# Substitutions in a minibinder against a CheY-like receiver domain

A tryptophan is the only aromatic residue in the binding site, and it shares a helix with a glutamine and an arginine. A neighbouring loop and a second helical stretch, part polar and part aliphatic, complete the surface. The target is a CheY chemotaxis protein or CheY-like receiver domain from Chitinophagaceae, and the binder has 87 residues.

Target sequence: MAVTRTFLLIDDDTDDRELFAEVLAAVDPVITCKQAIDGEEAFRKLQKGTEQPDIIFLDINLPVMNGWQFLRKIKTADGLKDIPVIMYSTSSDQNDKETANVLGASCFLTKPNSYKDLKGLMEAIVAAARQNNPATAICKAIASYRRSQ

Starting binder sequence: NVKEKKVSDELDVHAGELKPGRLFAVIMEKDEIGQDPIMDVVLDGDDVKPKSDLSKMSKEDLDLIKKNSKDIIKVIKELAKEFEAEN

This is the structural model for those sequences.
Amino acid sequence: MAVTRTFLLIDDDTDDRELFAEVLAAVDPVITCKQAIDGEEAFRKLQKGTEQPDIIFLDINLPVMNGWQFLRKIKTADGLKDIPVIMYSTSSDQNDKETANVLGASCFLTKPNSYKDLKGLMEAIVAAARQNNPATAICKAIASYRRSQ
Amino acid sequence: NVKEKKVSDELDVHAGELKPGRLFAVIMEKDEIGQDPIMDVVLDGDDVKPKSDLSKMSKEDLDLIKKNSKDIIKVIKELAKEFEAEN
């Protein structure tokens, strides 16, 4: 049974990256949080790496290669297209959610507004990540958490 | 379940089925030139309608969509048939 071990966070905002990694480590220190600051760095690392992340969290507003471009490229790249991508963005626009879906993202997560919400969300994500189909379970957990708020 | 299809040397369409008979489609430039979606479209039955606010689009993007409009509609309807065949 495969076990989720590595998240990749692609986000150019240093504060957002540090907070995500801090909360993840507090919730489950066994999961490694790899980071990239733009889509070009991320894509290059993924093409050369021998150890792929289990799940990618992807911001839209990135320099050089933005989140939309990255999503398009990874979903057409042999060897990489099966890595689940969860959009992780400040946007709550329904058209952005639909765009993410048609470009192949597993789901869309609007960034939490508070530390408390991020921690509760991360607890749900980490618990779901232990299941047999982690991407589906995580997306259901996100939806369920949002309904409870 | 999503699909993509080439419209021209300049444009691709990415589409997903919202429900049987209804598609959401995004029109994109080739990836080396354009990074953002140009236009969102919904197909409902035989009716292809813009979902994007056309008044906010640049003249260049509007001209590109207009130039390719027949091919865009053709490709979206082809994708709809492909989704229907899988259902």

All structures, and all gains, losses and neutral effects, are computational estimates rather than measurements. Residues belong to the binder unless labelled as the target's.

The starting binder engages mainly through its strands. Val2, His14, Phe24 and Val26 gather around target Val102, Asp12 forms a salt bridge with target Arg72, and Pro37 rests on target Trp68. Each mutant is made from the working design, the best sequence up to that point.

(1) Computed against the starting design, Q35Y is positive for binding. In strand 4, Gln35 hydrogen bonds to the backbone of target Val64 and Asn66 and touches target Gln69. Tyrosine gives up these contacts to lie against target Arg72, whose long, flat-ended side chain can suit an aromatic ring. His14 gains a hydrogen bond to that arginine as Glu29 loses one, and Ile33 settles onto target Met65 and Gln69. The benefit may come from this wider rearrangement. Q35Y is carried forward.

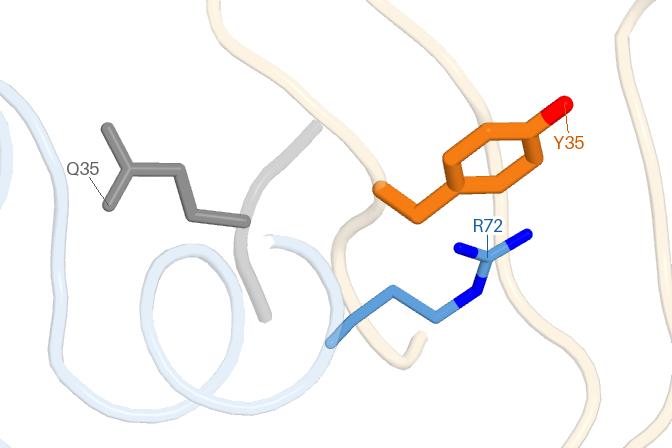
Q35Y beside target Arg72, with the old binder laid onto the new pose, the old side chain gray, the new one orange and the target blue. Here and below, any dashes link polar atoms that lie close in one sampled model; the text follows the consensus of the predictions, so the two can differ.

(2) The D40N form of the binder is predicted to grip the target much more tightly. Both side chains, in strand 4, only graze target Asn95 and Thr99, and the one new contact is between Leu18 and target Glu98. The contacts do not explain so large a gain, although removing a negative charge near the helix bearing that glutamate may help. D40N is kept.

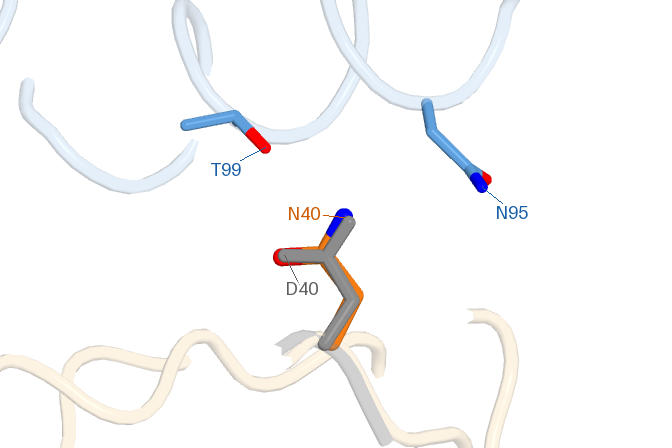
D40N with target Asn95 and Thr99.

(3) For D36Y, the prediction is worse binding. Asp36, in strand 4, hydrogen bonds to target Asn66 and leans on target Gln69. Tyrosine retains only the second contact, so the ring appears to sacrifice a polar interaction without adding anything. The working design is unchanged.

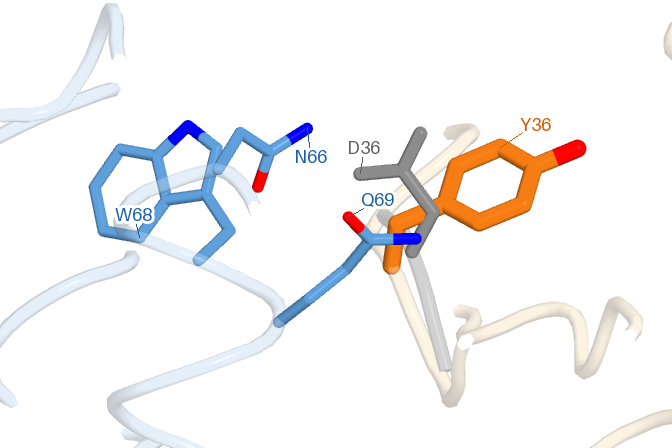
D36Y with target Asn66, Trp68 and Gln69.

(4) As a variant of the working design, K19G/Y35P/D36Y/D61K is a stronger predicted binder. Pro35 keeps the contact with target Arg72, Tyr36 again forfeits the bond to target Asn66, and positions 19 and 61 make no lasting contact. Glu4 replaces Asp12 as the salt-bridge partner of target Arg72, the Gly34 backbone bonds to target Gln69, and Pro37 reaches target Thr99. The His14 hydrogen bond and the Leu18 contact disappear. Proline may favorably reshape strand 4, but its effect is not isolated. All four substitutions are kept, including D36Y, which is unfavorable alone.

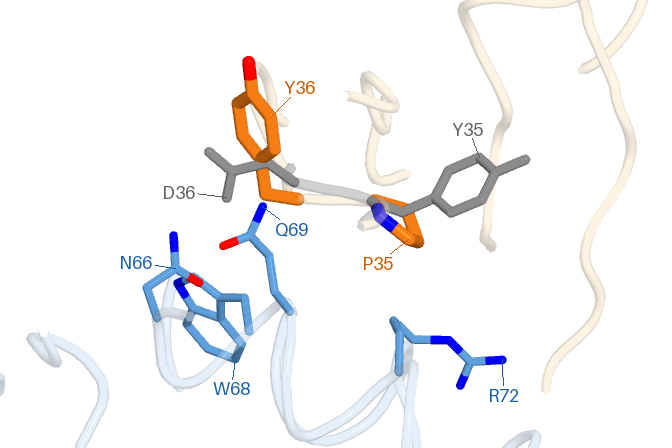
Y35P and D36Y with target Asn66, Trp68, Gln69 and Arg72.

(5) Computed against the working design, N1P is essentially flat for binding. Neither residue at this terminal loop position holds a contact with the target, which probably explains the indifference. Asn1 stays.

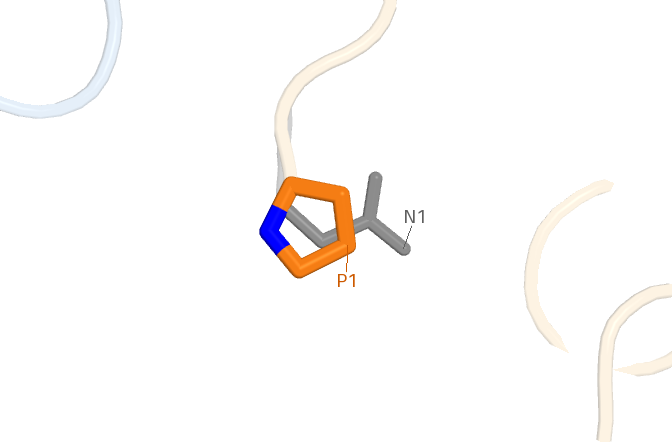
N1P, with no target residue near enough to draw.

(6) The E17Q/G19K/P35Q/L62G form is modelled to grip the target far less tightly. Gln35 lies against target Arg72 as proline does, and the other three positions have no persistent contacts. Leu18 regains target Glu98, but Gly34 loses its backbone bond to target Gln69. Removing proline may loosen strand 4, and glycine at 62 may destabilize the binder's helix, though these effects cannot be separated. The mutant is dropped.

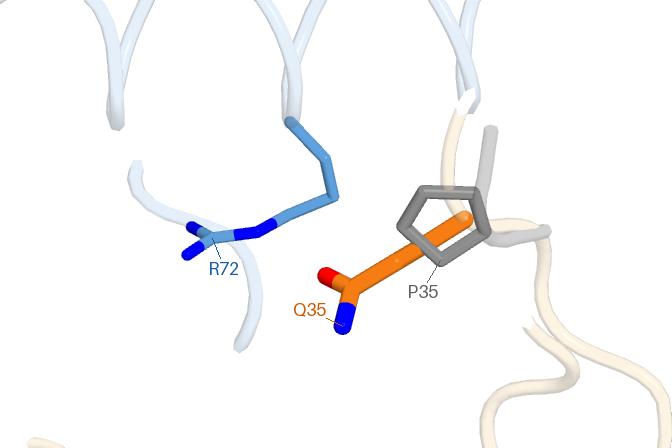
P35Q with target Arg72.

(7) For I33V/P37A/N40Q/K51R, the prediction is much worse binding. Ala37 loses the proline's packing against target Trp68 and Thr99, and Gln40 lacks the hydrogen bond that Asn40 now makes to that threonine. Val33 keeps target Met65 but trades target Gln69 for a backbone bond to target Lys73. Arg51 adds contacts with target Asn95 and a salt bridge to target Glu98. The losses along strand 4 plausibly outweigh these additions, and nothing is kept.

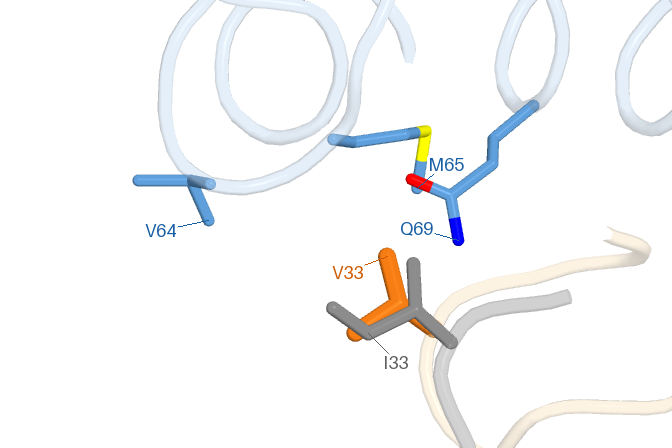
I33V with target Val64, Met65 and Gln69.

(8) As a variant of the working design, G34Q is a far weaker predicted binder. The backbone bond from Gly34 to target Gln69 gives way to a glutamine bond with the backbone of target Val64. Asp31 also loses its bond to target Gln69, and Ile33 leaves target Met65 and Gln69. Glycine allows backbone conformations that other residues disfavor, so a side chain here probably distorts the segment leading into strand 4. New packing by Val2, Leu18 and Phe24 does not compensate, and Gly34 stays.

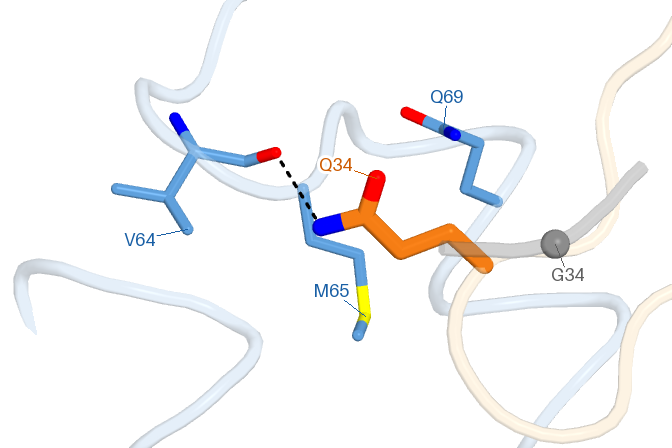
G34Q with target Val64, Met65 and Gln69.

(9) Computed against the working design, H14F/D31E/I33N/Y36G is negative for binding. In strand 2, Phe14 retains the histidine's contacts with target Arg72 and Leu103 and adds target Val102. Glu31 bonds to target Gln69 through its backbone. However, Asn33 loses the packing against target Met65 and Gln69, Gly36 scarcely reaches that glutamine, and Pro35 leaves target Arg72. Thinner packing here may cost more than is gained, even with a new salt bridge from Glu32 to target Lys73. The working design stands.

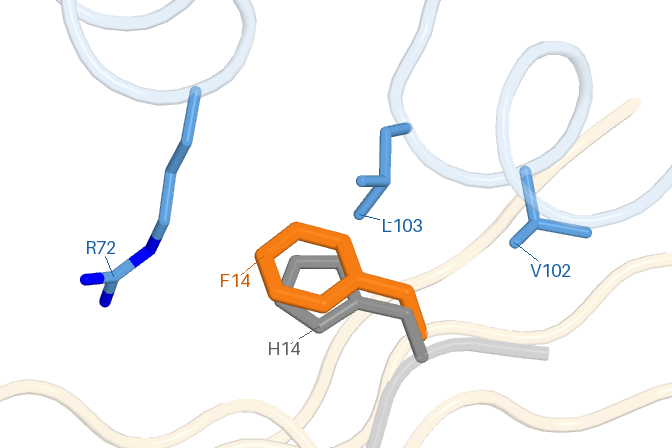
H14F with target Arg72, Val102 and Leu103.

(10) The L18P/Y36W/P37N/K51R form is expected to grip the target far less tightly. Its position on the target is too uncertain for new contacts to be assigned. In the working design, Tyr36 meets target Gln69, Pro37 meets target Trp68 and Thr99, and the Lys51 backbone bonds to target Asn95. Losing Pro37 is one possible cause, and another is Pro18, which removes a backbone hydrogen-bond donor from strand 2. The mutant is discarded.

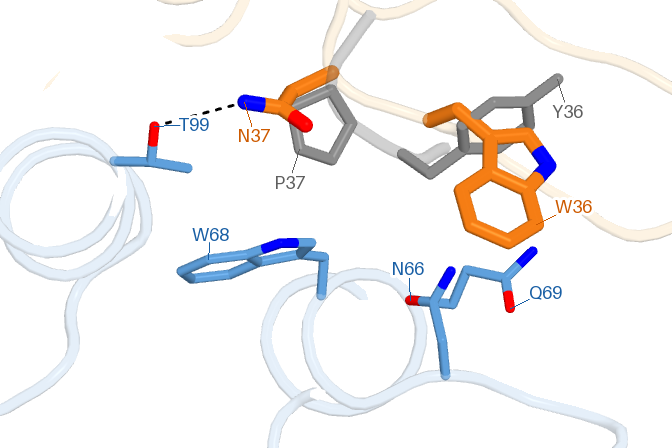
P37N and Y36W with target Asn66, Trp68, Gln69 and Thr99.

(11) For A15L, the prediction is worse binding. Leucine at this strand 2 position only brushes target Val102, as alanine does. Leu18 and Phe24 gain packing, and Asn40 bonds to the backbone of target Asn95, while Lys51 loses its bond to that residue. The extra bulk may shift the binder, but the contacts give no clear explanation. Ala15 stays.

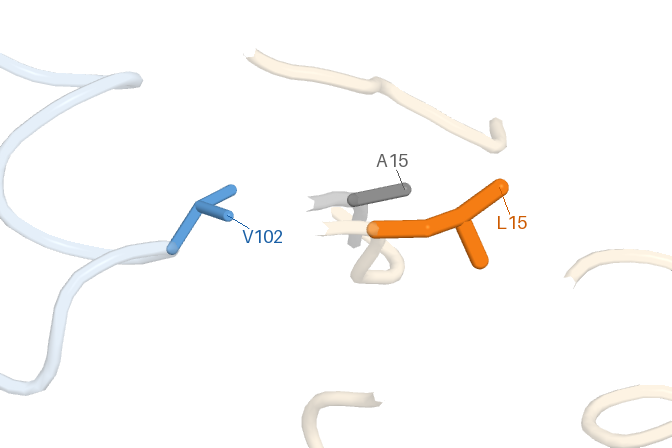
A15L with target Val102.

(12) As a variant of the working design, E4Y/G16W/F24T/I33H is a weaker predicted binder. Tyr4, in strand 1, loses the salt bridge to target Arg72, and the small Thr24, in strand 3, gives up the phenylalanine's packing against target Asn95 and Glu98. Trp16 gains target Glu98 and Val102, while His33 shifts from target Gln69 toward target Val64. His14 and Val26 both lose packing, suggesting that the new contacts displace established ones. None of the four is kept.

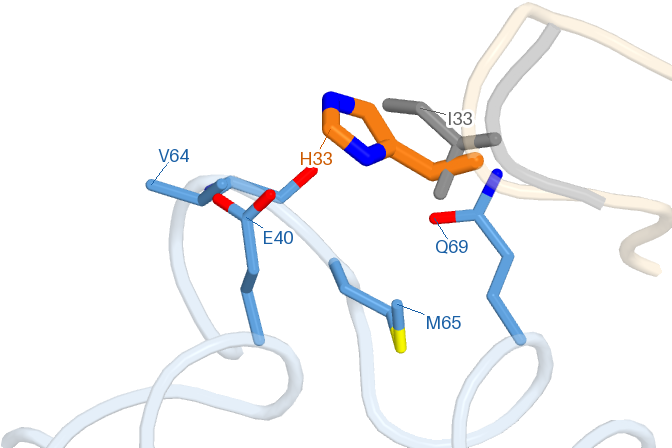
I33H with target Glu40, Val64, Met65 and Gln69.

(13) Computed against the working design, H14R/Y36K/K51Y/I76R is strongly negative for binding. Arg14 bonds to the backbone of target Val102 but puts a positive charge beside target Arg72, and the Glu4 salt bridge is lost. Lys36 still touches target Gln69, while Tyr51 contacts target Asn95 without the backbone bond. Charge repulsion is a plausible cause, although Arg76, away from the interface, could also disturb the binder's helix. The mutant is set aside.

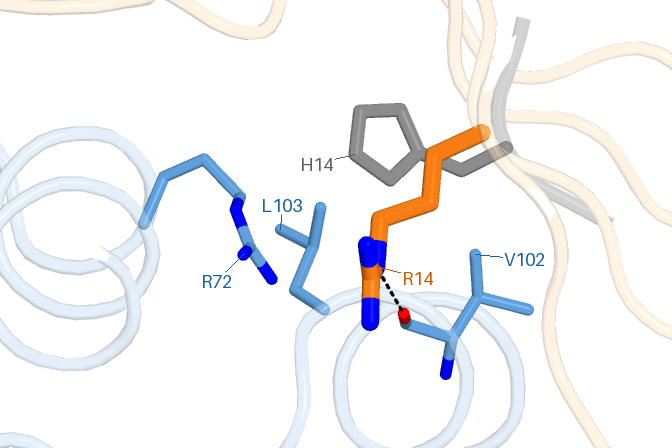
H14R with target Arg72, Val102 and Leu103.

(14) The H14E/P37Q/P50L/S52V form is predicted to grip the target much less tightly. No reliable complex emerges, so whether Glu14 can pair with target Arg72 is unknown. The mutant replaces both the histidine lying on target Arg72 and Leu103 and the proline lying on target Trp68 and Thr99. These changes may matter more than those at Pro50 and Ser52, which make little or no contact. The working design is retained.

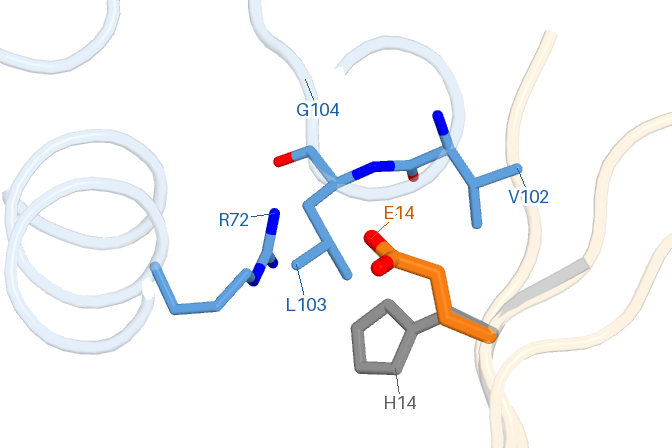
H14E, laid onto the earlier design's pose, with target Arg72, Val102, Leu103 and Gly104.

(15) For V2T/H14M/E29K/S52T, the prediction is better binding. Thr2 keeps the contact with target Val102, and Met14 keeps those with target Arg72 and Leu103. Lys29 and Thr52 have no stable partner on the target, and the only added contact joins Val26 to target Leu103. Flexible, uncharged methionine may fit well between the arginine's aliphatic stem and the leucine, but it is not tested alone. All four substitutions are carried forward.

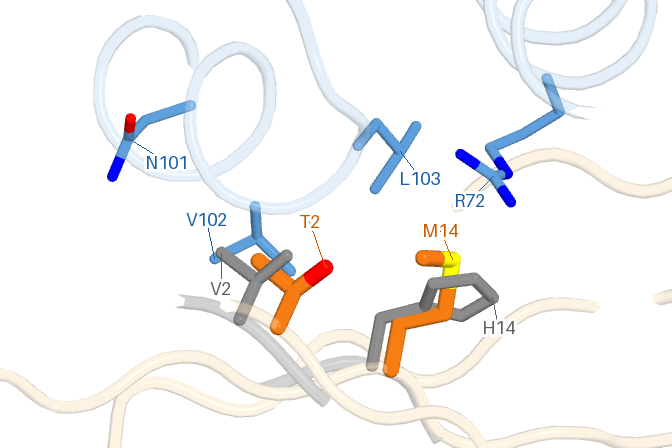
H14M and V2T with target Arg72, Asn101, Val102 and Leu103.

(16) As a variant of the working design, A15M/D31T/P35S/N40H is a far weaker predicted binder. Thr31 and His40 preserve the hydrogen bonds to target Gln69 and Thr99, respectively, and Met15 only skims target Val102. Ser35 loses the proline's packing against target Arg72, and Val26 parts from target Leu103. These losses may contribute, as may bulk at position 15, in keeping with A15L. The mutant is not adopted.

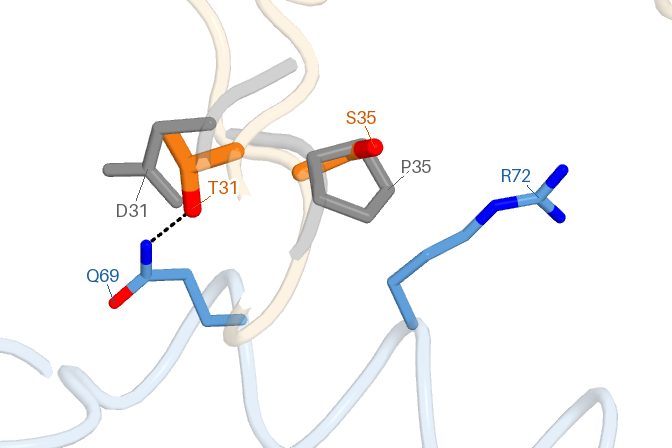
P35S and D31T with target Gln69 and Arg72.

(17) Computed against the working design, I33Q is about neutral for binding. Glutamine in this loop keeps target Met65 and lets go of target Gln69, while gaining packing against target Val64 and a hydrogen bond to target Glu40. The exchanges appear to balance, and Ile33 stays.

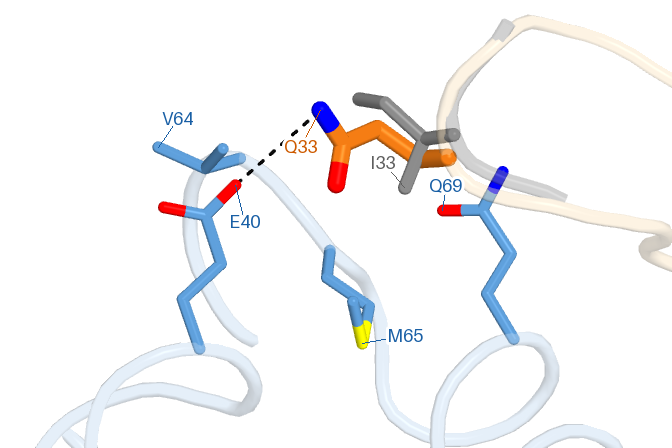
I33Q with target Glu40, Val64, Met65 and Gln69.

The best design overall is mutant 15, which has a confidently modelled interface and is predicted to bind far better than the starting binder. It carries V2T, H14M, K19G, E29K, Q35P, D36Y, D40N, S52T and D61K.

Final binder sequence: NTKEKKVSDELDVMAGELGPGRLFAVIMKKDEIGPYPIMNVVLDGDDVKPKTDLSKMSKEKLDLIKKNSKDIIKVIKELAKEFEAEN

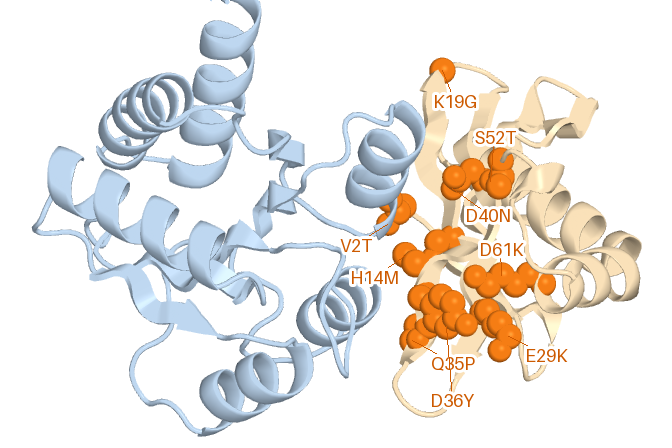
The final complex, with the target pale blue, the binder pale orange and side chains that differ from the start as orange spheres.

Against this target, the predictions favor a closely fitted segment from position 31 to 40. Single substitutions give the clearest evidence: asparagine is preferred to aspartate at 40, beside target Thr99, and glycine to glutamine at 34, where the backbone bonds to target Gln69. Asp31, Ile33 and Tyr36 also surround that target residue, although position 33 tolerates glutamine and Tyr36 shows no benefit of its own. A ring at 35, tyrosine or proline, suits target Arg72. Proline at 37 appears to suit target Trp68, since every mutant replacing it fares far worse, though always with other substitutions present.

Elsewhere, the favored design covers target Glu98, Val102 and Leu103 with uncharged, mostly hydrophobic side chains at 2, 14, 24, 26 and 28. It also offers Glu4 to target Arg72 and the backbone of position 51 to target Asn95. The predictions disfavor added bulk at 15 and 34 and, on the weaker evidence of combined substitutions, a positive charge at 14 and new contacts gained at the expense of existing packing.